Designing a minibinder against a Vibrio middle component 6 protein

The target, ABC-three component system middle component 6 from Vibrio, offers a largely helical surface where aromatic and aliphatic side chains mix with polar ones. The chemical problem is to cover the nonpolar groups without crowding them or depriving polar groups of hydrogen-bond partners. All structures here were computed, and each verdict on binding is a prediction drawn from a modeled interface, with nothing measured.

Target sequence: MIINNVQSPTLSLYYIGANIISLIKGHQFNSICPTLLFHEYCKKFNIISYSYFVNGLDWLYITQTIDINDHGDLLLCNL

Starting binder, 71 residues: PEFSEKINKLLLKAWRELFREAKKKSKKEFEEAANKIEAEILKKASEEEKEHIIAIFEALMNALLDEDDNN

Predicted structure:
Amino acid sequence: MIINNVQSPTLSLYYIGANIISLIKGHQFNSICPTLLFHEYCKKFNIISYSYFVNGLDWLYITQTIDINDHGDLLLCNL
Amino acid sequence: PEFSEKINKLLLKAWRELFREAKKKSKKEFEEAANKIEAEILKKASEEEKEHIIAIFEALMNALLDEDDNN
Repeated sequence: MIINNVQSPTLSLYYIGANIISLIKGHQFNSICPTLLFHEYCKKFNIISYSYFVNGLDWLYITQTIDINDHGDLLLCNL
Repeated sequence: PEFSEKINKLLLKAWRELFREAKKKSKKEFEEAANKIEAEILKKASEEEKEHIIAIFEALMNALLDEDDNN
């Protein structure tokens, strides 16, 4: 049976990461706490598990796309 | 990860390049560069992977292009 045989594109780490960037850019000072970000993600795009969301954040951190400030908020890296 | 190792490496390279280029280029130049990179990766992707790649680049372009809008 070959029905999209894999998960939807919306579960890709690259896709989740790109959407996370879009959400962060929409906030004042391009920063937001992770809990609020997760809730907004599920509201604006699609419902994903917390673990998929965290995997997306880890991907962004590993790729130097985001950083975390001393308050625990996520922010975009401008390298 | 739902991509072959080859495609994952290409996507990672593209991701870093496009994020960096978004600061340097005009909106139009960035869009052209992104479309070229997407096309190159799609040539190497399986049919199954192409759907995901298209969605990824659409999300990336939305994330990196939209609200700067030349201000």

The binder faced the target with its first and third helices and its N-terminal loop. Each trial mutated the incumbent, the best design so far, and was judged against it.

Trial 1. F3A/I56M was predicted to be deleterious. Binder Phe3, in the loop, and Ile56, in helix 3, had both rested against target Tyr14, with Ile56 also reaching Tyr15. The variant could not be placed reliably. Uncovering these tyrosines may have been costly, though either mutation could have been responsible.

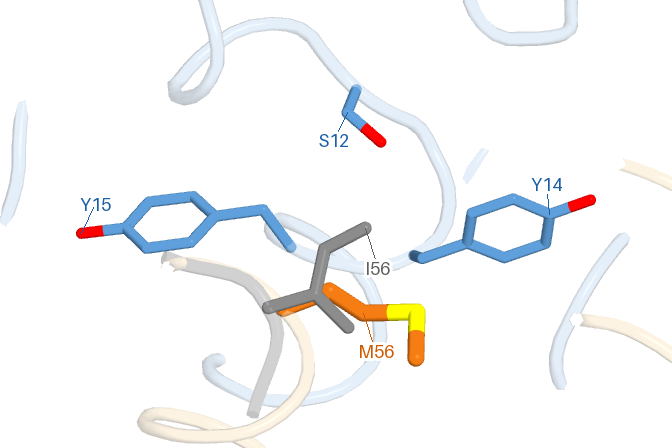
I56M near target Ser12, Tyr14 and Tyr15, with the old side chain gray, the new one orange and target residues blue. Here and below, any dashes link polar atoms that lie close in one sampled model; some don't hold up in repeat predictions, and the text doesn't count them.

Trial 2. E2N/L12M was predicted to be neutral, and the starting design stayed. Binder position 2 let go of target Ser12, while methionine in helix 1 kept leucine's contact with target Trp59 and added Tyr14. The changes were either minor or offsetting.

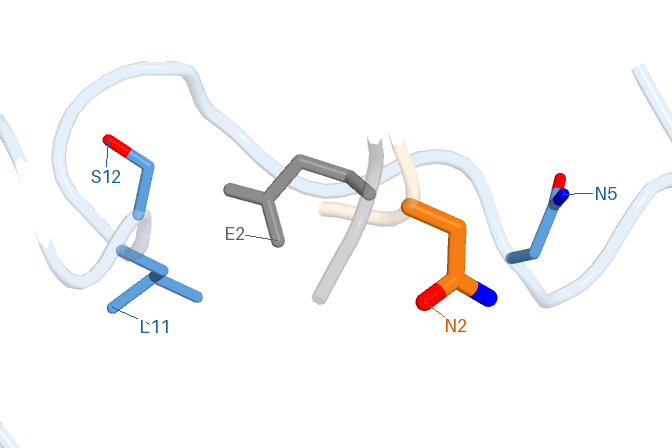
E2N beside target Asn5, Leu11 and Ser12.

Trial 3. For E2A/A59G, the prediction was strongly deleterious, and no dependable binding mode emerged. Binder Glu2 had touched target Ser12, and Ala59, in helix 3, had lain against target Tyr15. Glycine removes that methyl group and tends to loosen helices, making it the likelier but unproven cause.

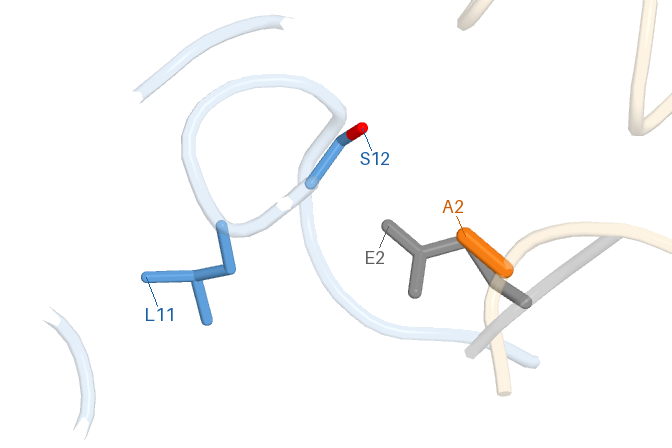
E2A near target Leu11 and Ser12, with the variant overlaid on the earlier pose.

Trial 4. F19V was predicted to be strongly beneficial and became the incumbent. In binder helix 1, phenylalanine had leaned on target Thr65, whereas valine met target Leu79. Binder Leu64 also gained contact with Leu79, although Glu2 left target Ser12. The smaller side chain plausibly let an aliphatic cluster close around the target's C-terminus.

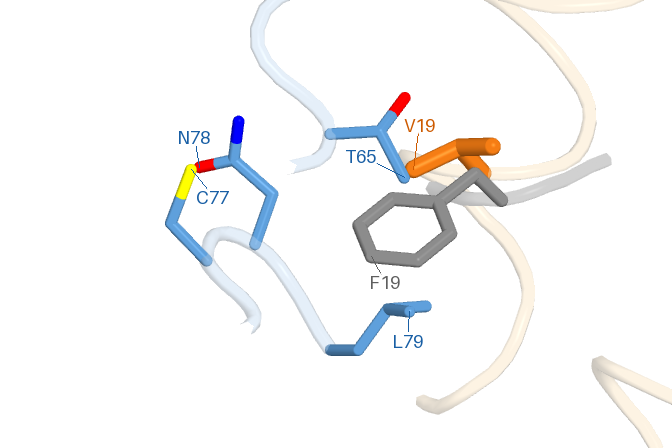
F19V among target Thr65, Cys77, Asn78 and Leu79.

Trial 5. A59H was predicted to be strongly deleterious. Histidine kept alanine's contact with target Tyr15, reached Ala18 and hydrogen-bonded to Asn19. New contacts also appeared elsewhere, but binder Glu51 and His52 lost target Pro9, and binder Leu60 lost target Ala18. The ring may have wedged helix 3 away, at a cost its hydrogen bond could not repay.

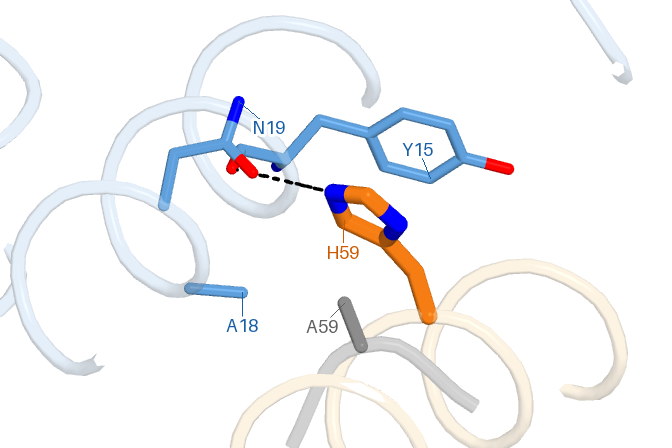
A59H with target Tyr15, Ala18 and Asn19.

Trial 6. A63R was also predicted to be strongly deleterious, leaving no credible model of the complex. Binder Ala63, in helix 3, had nestled against target Ile21 and Ser22 while making a backbone hydrogen bond to Lys25. So close an approach probably left no room for a long, charged side chain.

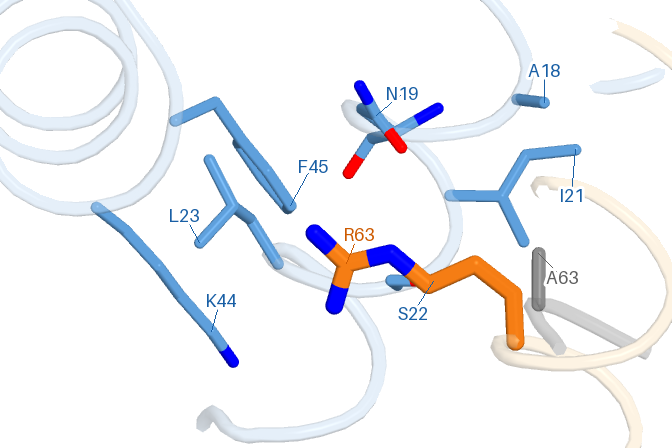
A63R near target Ala18, Ile21 and Ser22, with the variant overlaid on the earlier pose.

Trial 7. The prediction for A22Y/A55E was strongly deleterious. Binder position 22, in helix 1, only grazed the target before and after. In helix 3, Ala55 had sat against target Tyr15, which glutamate merely brushed. The binder shifted, losing contacts with target Pro9 and Leu79. A carboxylate may suit this nonpolar spot poorly, but the added tyrosine could share the blame.

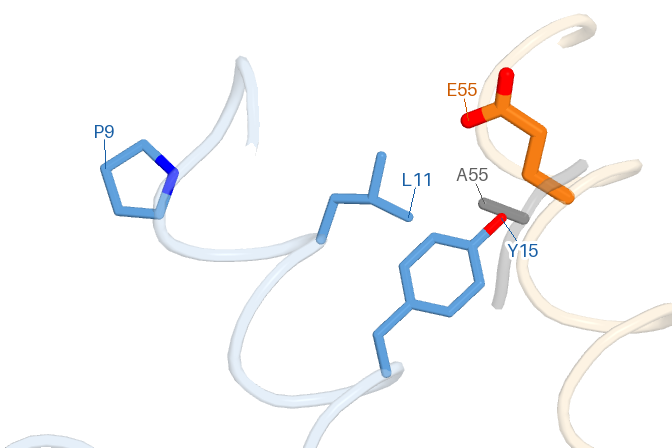
A55E near target Pro9, Leu11 and Tyr15.

Trial 8. A63Y was predicted to be strongly deleterious, and the binder found no reliable placement. Since uncharged tyrosine fared like arginine, bulk was the simplest explanation: the space beside target Ile21 and Ser22 appeared to suit alanine's methyl group.

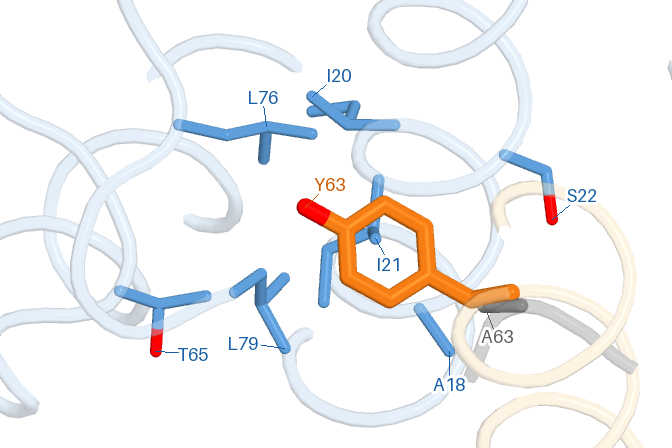
A63Y near target Ala18, Ile21 and Ser22, with the variant overlaid on the earlier pose.

Trial 9. F3I/V19A was predicted to be strongly deleterious, with no trustworthy complex to inspect. It removed binder Phe3's ring from target Tyr14 and shortened binder Val19, the partner of target Leu79. Alanine may have been too small where phenylalanine was too large, but the loss of Phe3 could equally explain the result.

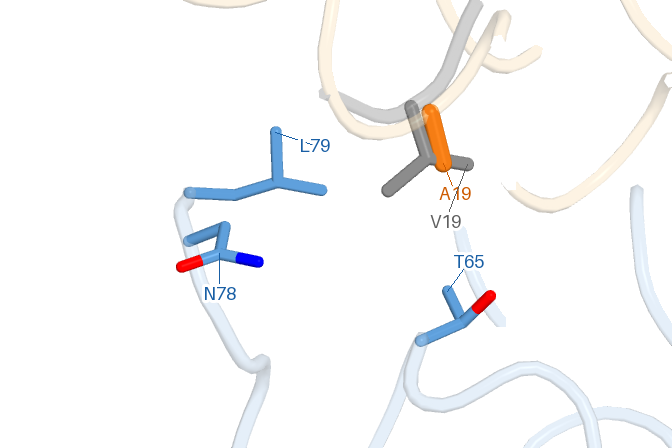
V19A near target Thr65, Asn78 and Leu79.

Trial 10. P1S/L12A was predicted to be beneficial, and both mutations entered the incumbent. Binder position 1 made no lasting contact either way, and Ala12 still touched target Trp59. Binder Asn8 regained a backbone hydrogen bond to target Tyr14, and binder Arg16 met target Thr63. Trimming leucine may have let helix 1 settle closer, though neither mutation was tested alone.

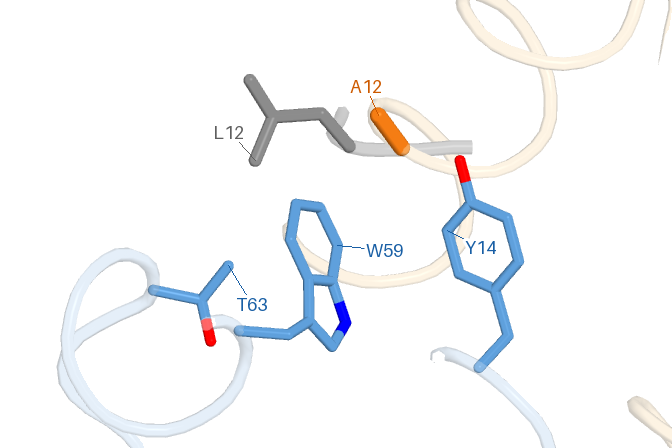
L12A with target Tyr14, Trp59 and Thr63.

Trial 11. E2L came out neutral in the prediction and was not kept. Binder Glu2 was by then touching target Ser12 again. Leucine preserved that contact and added target Gln7, while binder Val19 lost target Leu79. This loop position seemed not to require a charge.

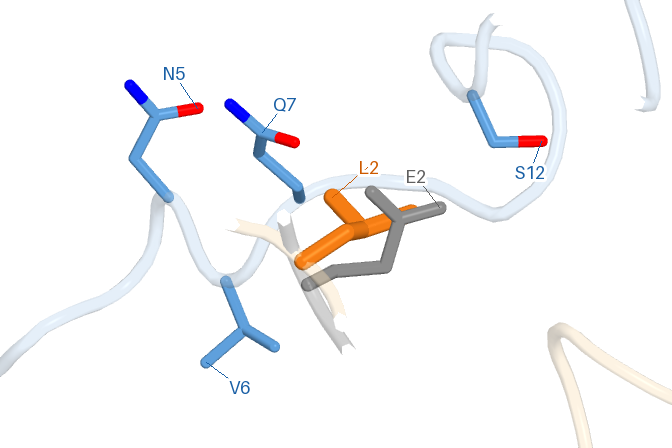
E2L beside target Val6, Gln7 and Ser12.

Trial 12. S1N/A55G was predicted to be deleterious. Binder position 1 stayed free of the target. Ala55 had packed against target Pro9 and Tyr15, whereas glycine offered only a backbone hydrogen bond to Tyr15. Binder His52 also lost target Pro9, and binder Leu60 lost target Ala18. The missing methyl group, or a looser helix, probably mattered most.

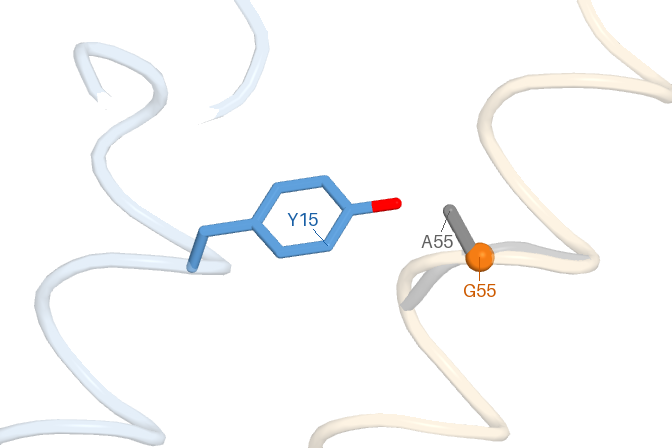
A55G beside target Tyr15, with the old binder overlaid on the new pose.

Trial 13. R16F/L60F was likewise predicted to be deleterious. Binder position 16, in helix 1, still touched target Thr63. In helix 3, Leu60 had contacted target Ala18, and phenylalanine extended to Tyr14 and Trp59. However, binder Trp15 lost target Tyr14 and Gly17, and binder Ala12 lost target Trp59. The ring at position 60 may have displaced its neighbors, although its effect was not isolated.

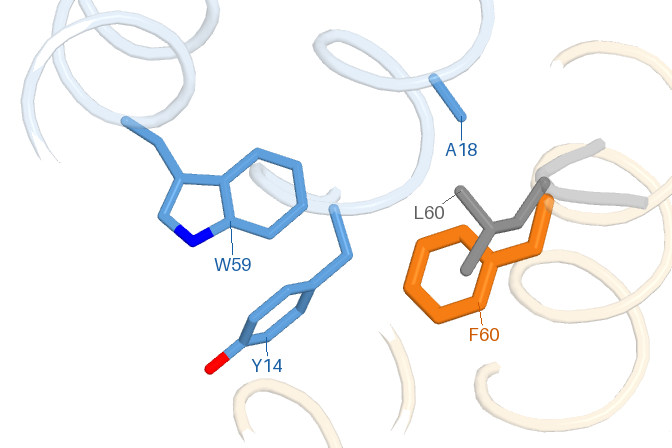
L60F with target Tyr14, Ala18 and Trp59.

Trial 14. For S1Q/W15Y, the predicted effect was strongly deleterious, and the binding mode became uncertain. Binder Ser1 had no persistent partner. Trp15, in helix 1, had filled a pocket lined by target Tyr14, Gly17, Ala18, Ile21, Trp59, Leu60 and Thr63, hydrogen-bonding to the threonine. Tyrosine's smaller ring and differently placed donor probably could not substitute.

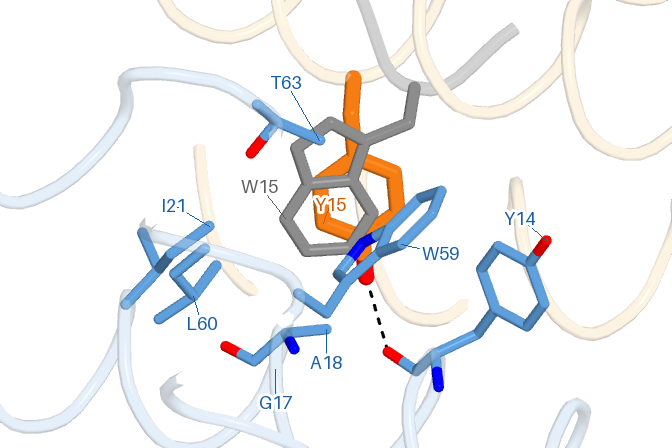
W15Y among target Tyr14, Gly17, Ala18, Ile21, Trp59, Leu60 and Thr63.

Trial 15. L60M/N71Q was predicted to be deleterious. The binder's last residue stayed clear of the target, while methionine only skimmed target Tyr14 and Ala18, where leucine had packed against Ala18. Despite gains elsewhere, binder Trp15 again lost target Tyr14 and Gly17, and binder Ala55 lost target Tyr15. Leucine's shape may have helped seat the tryptophan.

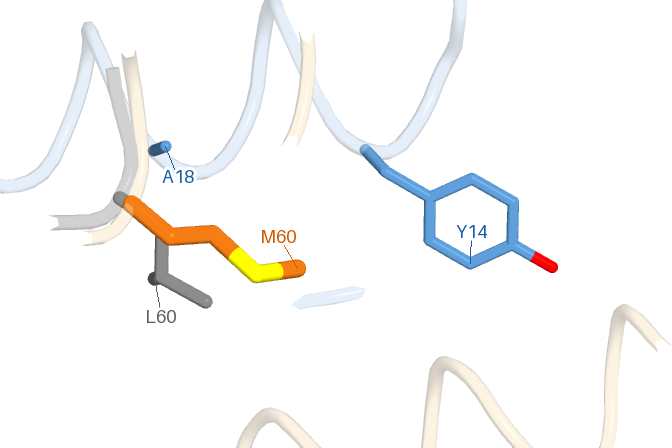
L60M near target Tyr14 and Ala18.

Trial 16. N8V/H52Y was predicted to be beneficial and became the incumbent. In binder helix 1, valine gave up Asn8's hydrogen bonds to target Tyr14 and only brushed Tyr14 and Trp59. In helix 3, tyrosine covered target Ser8 as well as histidine's partner, Pro9. Binder Glu2 gained a hydrogen bond to target Ser12 and contact with Tyr14, binder Leu11 moved from target Tyr14 to Trp59, and binder Leu60 left target Ala18. Aromatic rings pack well against proline, but the credit could not be divided between the mutations.

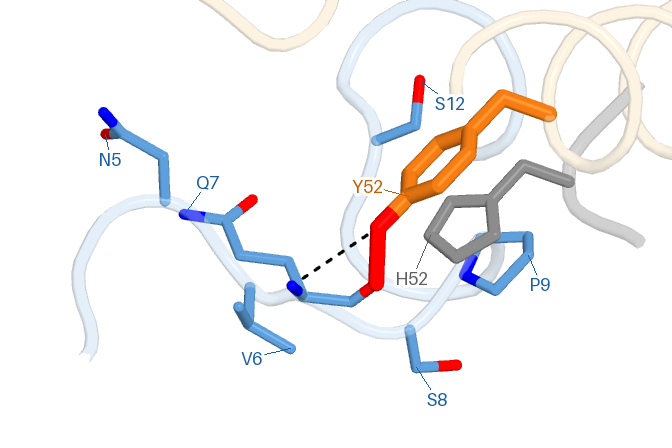
H52Y beside target Gln7, Ser8, Pro9 and Ser12.

Trial 17. R16H/A59H was predicted to be strongly deleterious and gave no convincing complex. Binder Arg16 had hydrogen-bonded to the backbone of target Ile62 and touched Thr63, while binder Ala59 lay against target Tyr15. Histidine lacks arginine's reach, but A59H had already been damaging alone, so the cost of R16H remained unknown.

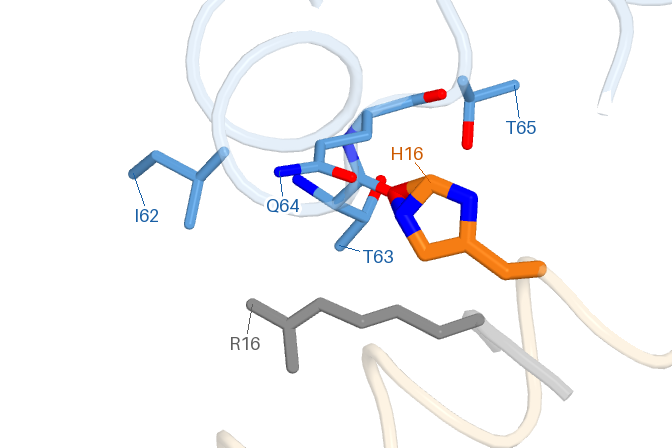
R16H near target Ile62, Thr63, Gln64 and Thr65.

Trial 18. The prediction for E51P was deleterious. Binder Glu51, in helix 3, had packed against target Pro9, and proline made no stable contact. Lacking a backbone NH, proline may also have distorted the helix.

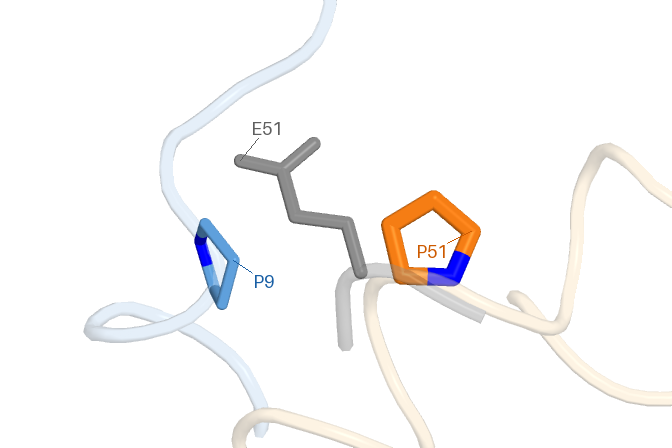
E51P beside target Pro9.

The best design came from trial 16. It carried P1S/N8V/L12A/F19V/H52Y, had a confidently modeled interface and was predicted to bind far better than the start.

Final binder: SEFSEKIVKLLAKAWRELVREAKKKSKKEFEEAANKIEAEILKKASEEEKEYIIAIFEALMNALLDEDDNN

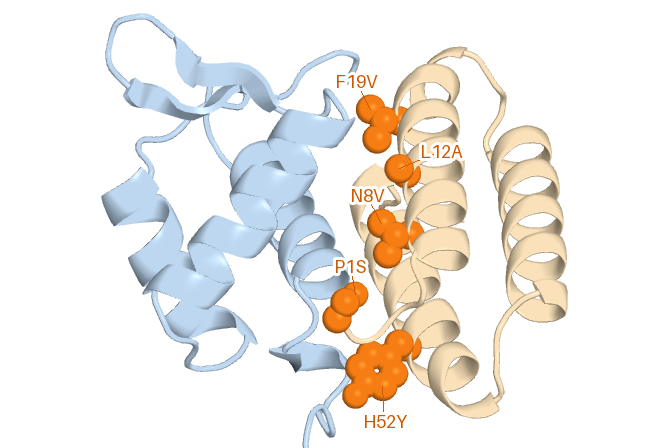
The final complex, with the target pale blue, the binder pale orange and side chains that differ from the start as orange spheres.

Overall, the predictions favored a large anchor surrounded by closely fitted side chains. In binder helix 1, that meant Trp15 in the pocket between target Tyr14, Ile21 and Trp59, and a compact valine at 19 against target Thr65 and Leu79. The best design also had Ala12 against target Trp59 and Arg16 reaching the backbone of target Ile62, with Phe3 covering target Tyr14 from the loop, though these were only changed alongside other positions.

In binder helix 3, the predictions favored alanine at 55 and 59 against target Tyr15, and at 63 against target Ile21 and Ser22. Ile56 covered the target's Tyr14 and Tyr15, Glu51 and Tyr52 met its Pro9, and leucine was preferred at 60. At the edge, binder Asp66 formed an untested salt bridge with target Lys25, while binder position 2 was fairly tolerant. The changes to avoid were bulk at binder positions 59 and 63, proline at 51 and, on evidence from paired mutations, glycine in helix 3, glutamate at 55 or a smaller ring at 15.